Mutational analysis of an antibody Fv against a DUF3892 family protein

The starting design is an antibody Fv whose heavy chain (HC) and light chain (LC) sit around one helix of a DUF3892 family protein. All structures and outcomes here are computed, with each mutation's effect inferred from a predicted interface rather than measured.

Target: MSKWPDYVITAVRYDGDTIERVRVYEGDGEQLTDRQTRSRTAVMLSLFVQRDYCTAYQDGNGEWRKGADVETVDVDGTTYIRTDGNDIASDDLGELPDF

Starting design: VH: EVQLVQSGAEVKKPGESLKISCKGSGYSSTYDVFGWVRQMPGKGLEWMGLIILQVGETEYSPSFQGQVTISADKSITTAYLQWSSLKASDTAMYYCARSSSPSYFKYDSWGQGTLVTVSS VL: DIVMTQTPLSSPVTLGQPASISCRSSQSFSDSKGDLTLSWLQQRPGQPPRLLIYEVSNRFSGVPDRFSGSGAGTDFTLKISRVEAEDVGVYYCMQTSFESSTFGGGTKVEIK

This is the structural model for those sequences.
């Protein structure tokens, strides 16, 4: 039905191997609205209540294109936030700009 | 029904350390958010921070960042609030509160409170 | 940081009459999924707080139907349709998100 999931991450700030904060838009049917920032903990809890997240990037025309779905992975008892599904002990949202 | 039982009242001197606890019992969900709330004598409620019990992730109010440590032991369903060096201004009632799935946005269970008195 | 402003600070009410408590947020709660929302708590004298209303308007289990919540954006209201003696206490609004919570300053409801 909707082009976008509940939330769309467009930028990320890392602290070492884990997310510090993300820039997020709310998916509203065909549009992205309500730009916010969220901490790592906020994203994790939002995922736990079954909000769907993806990444997005702007193409050469400045249009938003859907990137990858965001998931949690458990590596040796520690939960990480990743888009690739790999069991690597770090967060990784792919190639997103800093903010 | 979830019950939160906090550790007993404390009388301390300035400069001493302290760790108080909040133990949950009863039916529990997959993830629990425990929050700590301060109420100074005659004052309102102040949110101090939270922990996701099962994963150990914390958030602190800017007013309390660096002032206290929040921790947990998930094996006994217990959250902790800790000071390395108490001040007289830490005299207050401290409440823990819990949110669990499916809604982590409400603190639907509250502990009885732990009164901490720091001699001035 | 979100600031929550409650009015009035004190609400003396005749038994059986309505009370209305207002809470204003410094920032709009525009998130349509509910990841940023508002709750109301009651603290009776000498007791810990208890949840009355969550997600703006939902009554928590065991809360009498004389309590109702409403609002949107920056303005929220708790109403007690007919105040009873057991309703004496301090009422707090609370903004809640996954990374922070902020309380209003409280409203004391008392019988006059």
């Amino acid at each position: 039905m909707s082009k976008w999931p509940d939330y769309v991450i467009t930028a990320v700030r890392y602290d070492g191997d884990t997310i510090e904060r993300v820039r997020v838009y709310e998916g509203d049917g065909e549009q992205l609205t309500d730009r916010q920032t969220r901490s790592r903990t906020a994203v994790m809890l939002s995922l736990f209540v079954q909000r769907d997240y993806c990444t997005a990037y702007q193409d050469g025309n400045g249009e938003w294109r859907k990137g990858a779905d965001v998931e949690t992975v458990d590596v040796d008892g520690t939960t990480y936030i990743r888009t690739d599904g790999n069991d690597i002990a770090s967060d990784d949202l792919g190639e997103l700009p800093d903010f | 029904e979830v019950q939160l039982v906090q550790s007993g009242a404390e009388v301390k001197k300035p400069g001493e350390s302290l760790k108080i606890s909040c133990k949950g019992s009863g039916y529990s969900s997959t993830y629990d958010v425990f929050g700590w709330v301060r109420q100074m004598p005659g004052k309102g409620l102040e949110w101090m921070g939270l922990i996701i019990l099962q994963v150990g992730e914390t958030e602190y109010s800017p007013s309390f960042q660096g002032q206290v440590t929040i921790s947990a032991d998930k094996s006994i369903t217990t959250a902790y609030l800790q000071w390395s060096s108490l001040k007289a201004s830490d005299t207050a009632m401290y409440y823990c509160a819990r949110s669990s799935s499916p809604s982590y946005f409400k603190y639907d269970s509250w502990g009885q409170g732990t009164l901490v008195t720091v001699s001035s | 940081d979100i600031v929550m402003t409650q009015t009035p600070l004190s609400s003396p009410v005749t038994l059986g009459q309505p009370a209305s408590i207002s809470c204003r947020s410094s920032q709009s709660f525009s998130d349509s999924k509910g990841d940023l929302t508002l709750s109301w708590l009651q603290q009776r004298p000498g007791q810990p707080p208890r949840l009355l209303i969550y997600e703006v308007s939902n009554r928590f289990s065991g809360v009498p139907d004389r309590f109702s919540g409403s609002g949107a954006g920056t303005d929220f209201t708790l109403k007690i349709s007919r105040v009873e003696a057991e309703d004496v206490g301090v009422y707090y609004c609370m903004q809640t998100s996954f990374e922070s919570s902020t309380f209003g300053g409280g409203t004391k409801v008392e019988i006059k």

Numbering is sequential along each chain, and residues without a chain label belong to the target. HC Tyr31, HC Val33, HC Ile52, HC Tyr104 and LC Phe98 cover the helix's hydrophobic face around Leu45, Phe48 and Val49. Charged residues flank it: HC Glu57 pairs with Arg40, LC Glu99 with Arg21, and LC Asp35 with Arg38 and Arg51. Each mutant is built on and compared with the reference, the best design so far.

The binder with HC valine 55 to isoleucine and LC serine 30 to arginine, lysine 33 to histidine and glutamate 99 to leucine is predicted to greatly underperform the reference. LC His33 keeps its packing but loses the Glu26 salt bridge. LC Leu99 trades the Arg21 salt bridge and Ser39 hydrogen bonds for helix packing, probably a poor exchange.

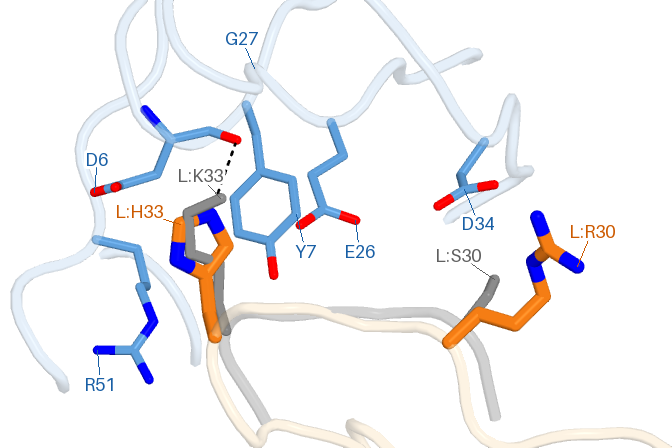
LC lysine 33 to histidine and serine 30 to arginine near Tyr7, Glu26 and Asp34, with old side chains gray, new ones orange and target residues blue. These views use one predicted model apiece and draw its polar contacts as dashes; a bond that most other predictions lack is treated as absent in the text.

If HC valine 33 to leucine and phenylalanine 105 to tyrosine are combined with LC glycine 34 to histidine and aspartate 35 to leucine, predicted binding drops sharply. No reliable pose emerges, but leucine cannot reproduce LC Asp35's salt bridges or its hydrogen bonds to Tyr7 and Ser46.

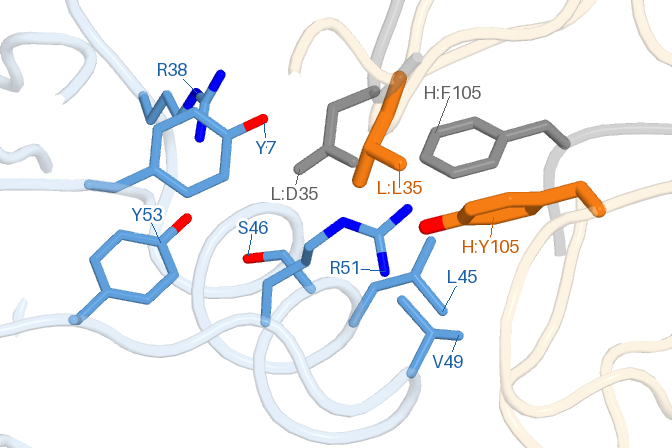
LC aspartate 35 to leucine and HC phenylalanine 105 to tyrosine, with Arg38, Val49 and Arg51.

In silico, affinity with HC tyrosine 31 to phenylalanine and LC serine 32 to tyrosine, glycine 34 to lysine and aspartate 35 to leucine declines steeply. The placement is again uncertain. This mutant and the previous one both replace LC Gly34 and LC Asp35, so either loss could be responsible.

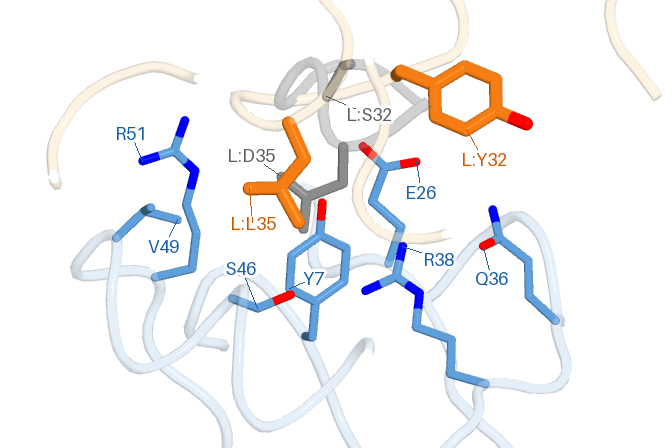
LC aspartate 35 to leucine and serine 32 to tyrosine, with Glu26, Arg38 and Arg51.

By the model's reckoning, HC tyrosine 31 to lysine and serine 100 to glutamate, with LC lysine 33 to arginine and phenylalanine 98 to tyrosine, make a weaker binder. Both LC replacements preserve their contacts, whereas HC Lys31 leaves Phe48, suggesting a cost in lost aromatic packing.

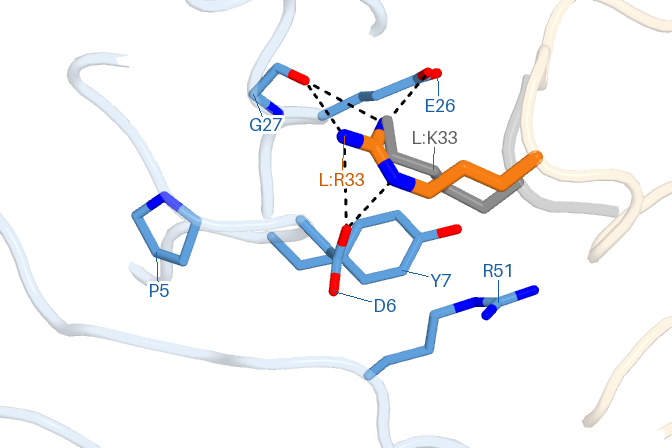
LC lysine 33 to arginine, with Asp6 and Glu26.

The next mutant carries HC serine 29 to phenylalanine and valine 33 to isoleucine with LC aspartate 31 and lysine 33 both to asparagine, and is predicted to bind about as tightly as the reference. HC Ile33 still touches Leu45. Salt bridges to Arg38 and Glu26 disappear, but LC Asn31 hydrogen-bonds to Glu26 where aspartate faced a like charge, which may compensate.

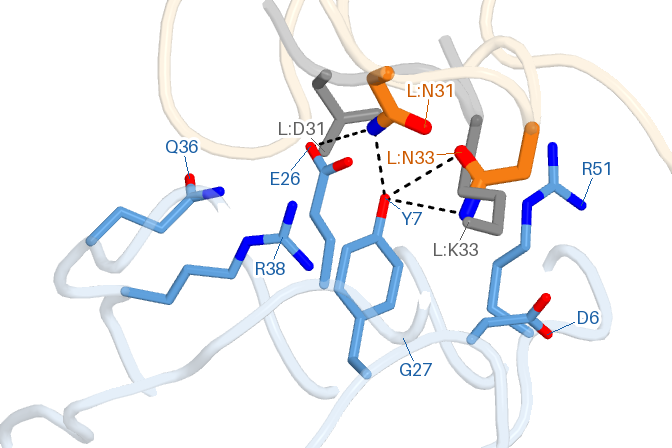
LC lysine 33 and aspartate 31 to asparagine, with Tyr7, Glu26 and Arg38.

The binder with HC glutamate 57 to serine roughly matches the reference in predicted affinity. Serine rests against Thr41, giving up Met44 and the Arg40 salt bridge, which therefore seems dispensable.

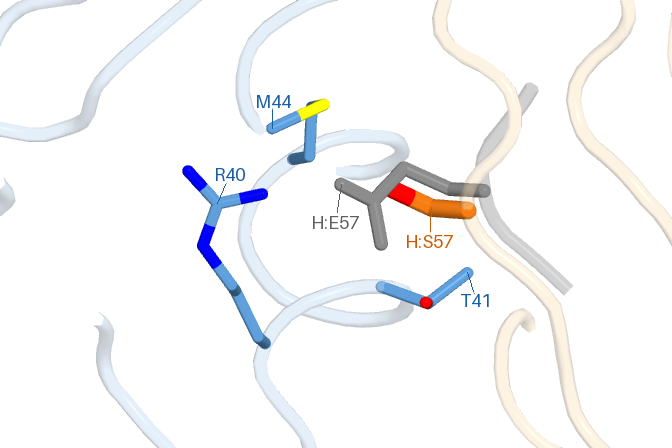
HC glutamate 57 to serine, with Arg40, Thr41 and Met44.

If HC valine 55 is changed to proline, predicted binding goes down. Proline packs against Met44, which valine only grazed, so local contacts do not explain the decline. Its ring may constrain the loop unfavorably.

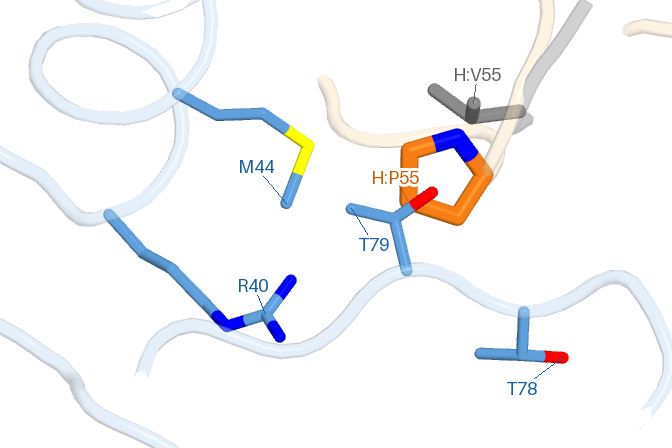
HC valine 55 to proline, with Met44 and Thr79.

In silico, affinity with HC isoleucine 52 to methionine is on par with the reference. The longer side chain adds Met44 and Phe48 to its Thr41 and Leu45 contacts, perhaps offset by losses elsewhere, including HC Glu59's hydrogen bond to Thr41.

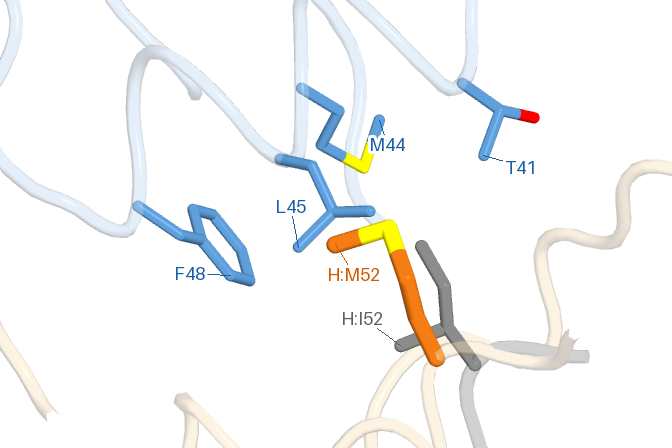
HC isoleucine 52 to methionine, with Met44, Leu45 and Phe48.

By the model's reckoning, LC aspartate 31 to glycine, serine 32 to proline, phenylalanine 98 to valine and glutamate 99 to threonine make a far weaker binder. The pose shifts, LC Val98 reaches only Ala42, and the other mutated positions lose their polar links, including those to Arg38, Glu26 and Arg21.

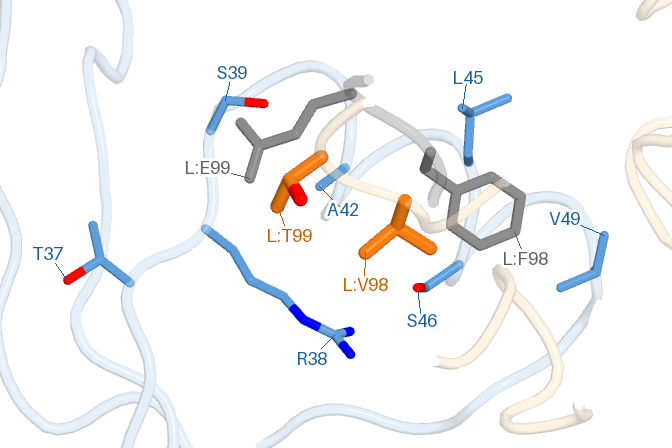
LC glutamate 99 to threonine and phenylalanine 98 to valine, with Ser39, Ala42 and Leu45.

The mutation evaluated next is HC tyrosine 104 to phenylalanine, which gives a tighter predicted binder and becomes the reference. Without its hydroxyl, the ring actually packs less against Leu45 and Val49. The benefit may be indirect, as HC Ile52 gains Phe48 and HC Ser103 forms a backbone hydrogen bond to Arg51.

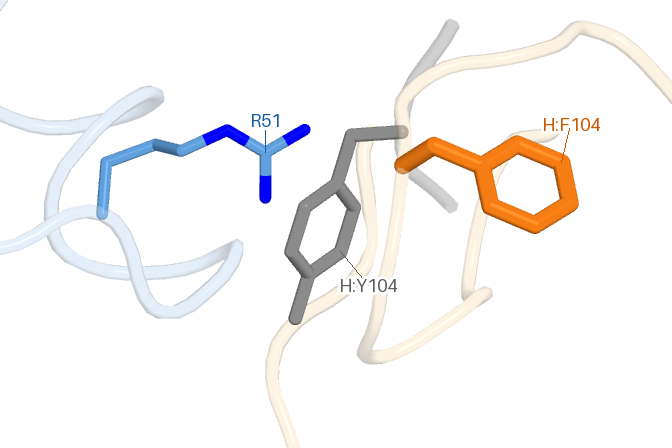
HC tyrosine 104 to phenylalanine near Arg51, with the old binder superimposed on the new pose.

The binder with HC leucine 50 to valine and LC lysine 33 to valine, phenylalanine 98 to leucine and glutamate 99 to proline is predicted to fall far short of the reference. Salt bridges to Glu26 and Arg21 vanish, and LC Leu98 misses Ala42 and Val49. New helix packing by LC Pro99 apparently cannot compensate.

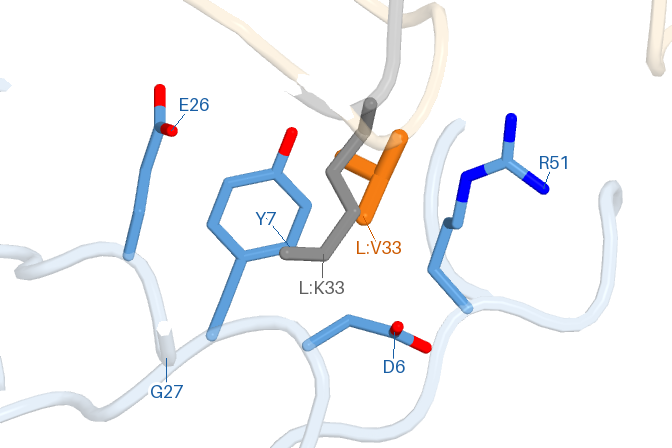
LC lysine 33 to valine, with Asp6, Tyr7 and Glu26.

If HC glutamine 54 to asparagine, valine 55 to alanine and glutamate 57 to serine accompany LC serine 32 to valine, predicted binding goes up, and all four are carried forward. HC Asn54 gains a backbone-to-backbone hydrogen bond with Thr79, HC Ala55 retains Met44, and HC Ser57 hydrogen-bonds to Arg40. Smaller side chains may let this loop settle closer. LC Val32 meanwhile exchanges hydrogen bonds to Glu26 for packing against Asp6, Tyr7 and Glu26, so the credit cannot be assigned.

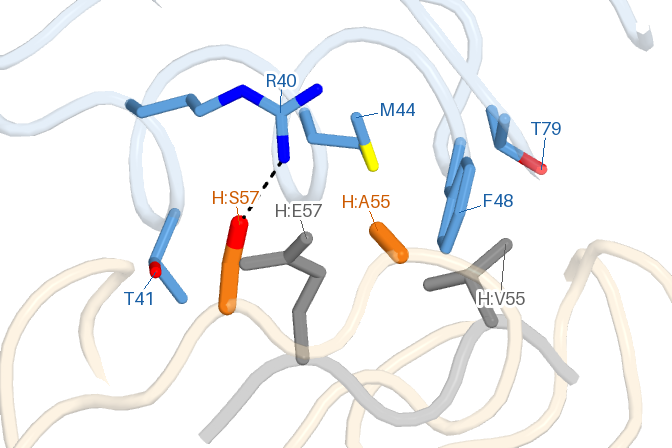
HC glutamate 57 to serine and valine 55 to alanine, with Arg40, Met44 and Thr79.

In silico, affinity with HC serine 57 to leucine, proline 102 to methionine and phenylalanine 105 to arginine, plus LC aspartate 31 to tryptophan, declines greatly. Hydrogen bonds to Arg40 and Thr79 are lost. Arg51 loses its recently acquired partner, LC Asp31, and faces HC Arg105, probably a repulsive arrangement.

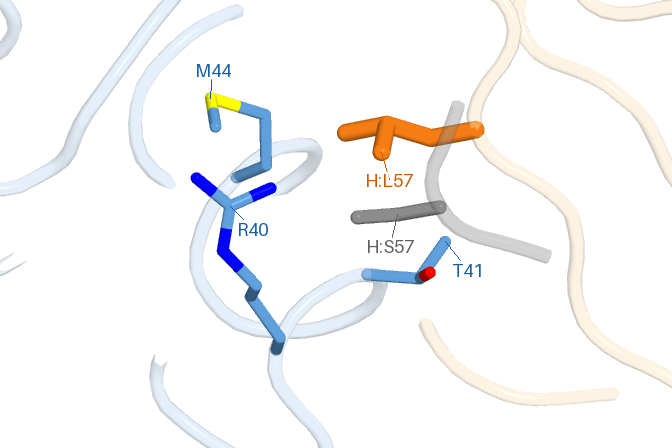
HC serine 57 to leucine, with Arg40 and Met44.

By the model's reckoning, HC tyrosine 31 to glutamine, leucine 50 to phenylalanine and phenylalanine 105 to arginine, with LC glutamate 99 to arginine, make a much weaker binder. Packing against Leu45 and Phe48 survives, which points toward charge: HC Arg105 again approaches Arg51, and LC Arg99, leaving Ala42 for the Thr37 backbone, adds positive charge to an arginine-rich region.

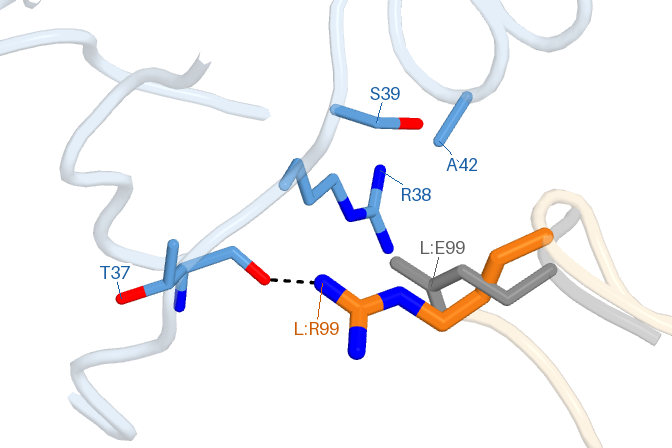
LC glutamate 99 to arginine, with Thr37, Arg38 and Ala42.

Evaluated alone, HC phenylalanine 105 to tyrosine gives a binder predicted to be about as tight as the reference. The ring exchanges Leu45 for Val49, seemingly an even hydrophobic trade.

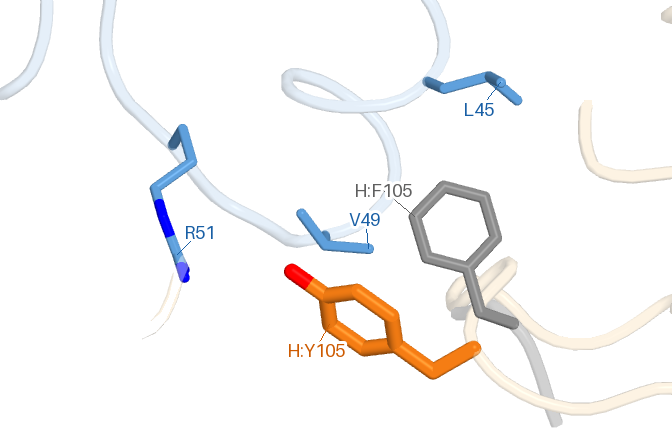
HC phenylalanine 105 to tyrosine, with Leu45 and Val49.

The binder with HC aspartate 32 to glycine is predicted to underperform the reference. Neither residue holds a stable contact with the target, so the cause is unclear, though glycine may loosen the loop.

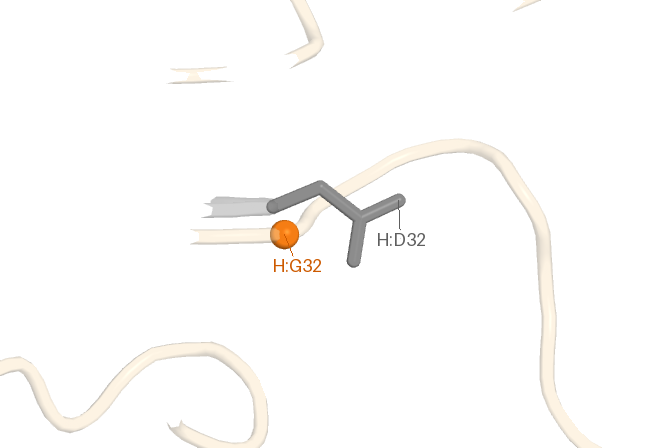
HC aspartate 32 to glycine, with no target residue near enough to draw.

If HC serine 101 to asparagine, proline 102 to arginine and phenylalanine 105 to tyrosine join LC asparagine 58 to lysine, predicted binding rises, and all four are kept. Where proline only brushed the helix, HC Arg102 hydrogen-bonds to the Phe48 backbone and packs against Phe48 and Gln50. Arginine suits the exposed carbonyls at a helix end and is a plausible contributor, although never tested alone. HC Tyr105 again moves to Val49, and the other two make no persistent contact.

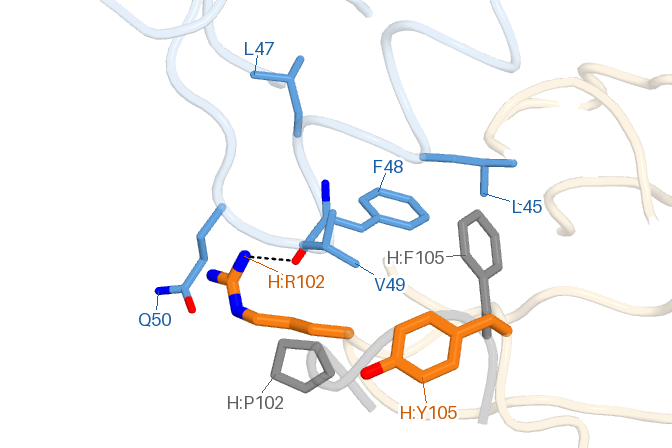
HC proline 102 to arginine and phenylalanine 105 to tyrosine, with Phe48, Val49 and Gln50.

This mutant is the best overall, predicted to bind far better than the start, with a confidently modelled interface. It carries HC Asn54, Ala55, Ser57, Asn101, Arg102, Phe104 and Tyr105, together with LC Val32 and Lys58.

Final design: VH: EVQLVQSGAEVKKPGESLKISCKGSGYSSTYDVFGWVRQMPGKGLEWMGLIILNAGSTEYSPSFQGQVTISADKSITTAYLQWSSLKASDTAMYYCARSSNRSFYKYDSWGQGTLVTVSS VL: DIVMTQTPLSSPVTLGQPASISCRSSQSFSDVKGDLTLSWLQQRPGQPPRLLIYEVSKRFSGVPDRFSGSGAGTDFTLKISRVEAEDVGVYYCMQTSFESSTFGGGTKVEIK

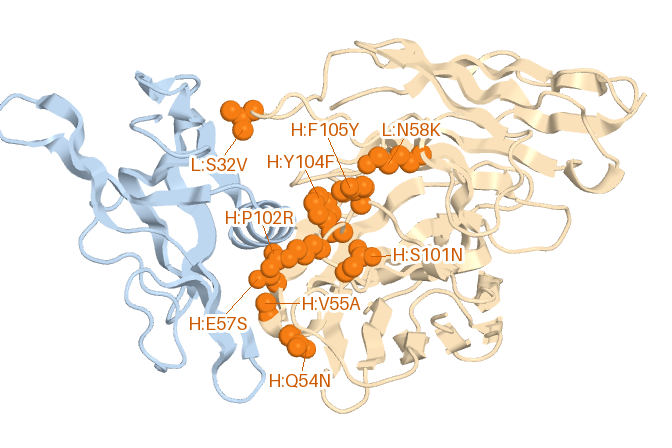
The final complex, with the target pale blue, the binder pale orange and side chains that differ from the start as orange spheres.

The predictions favor hydrophobic cover for Met44, Leu45, Phe48 and Val49, with aromatic rings at LC 98 and HC 31, 104 and 105, and aliphatic side chains at HC 50 and 52. Around this core they favor acids at LC 35 and 99, facing Arg51 and Arg21, compact residues at HC 54, 55 and 57, and arginine at HC 102 by the helix end. They disfavor arginine at HC 105, proline at HC 55, glycine at HC 32, smaller side chains at LC 98, and replacement of LC Gly34 or either acid. Most of these preferences come from combined mutations and are less certain than those tested singly.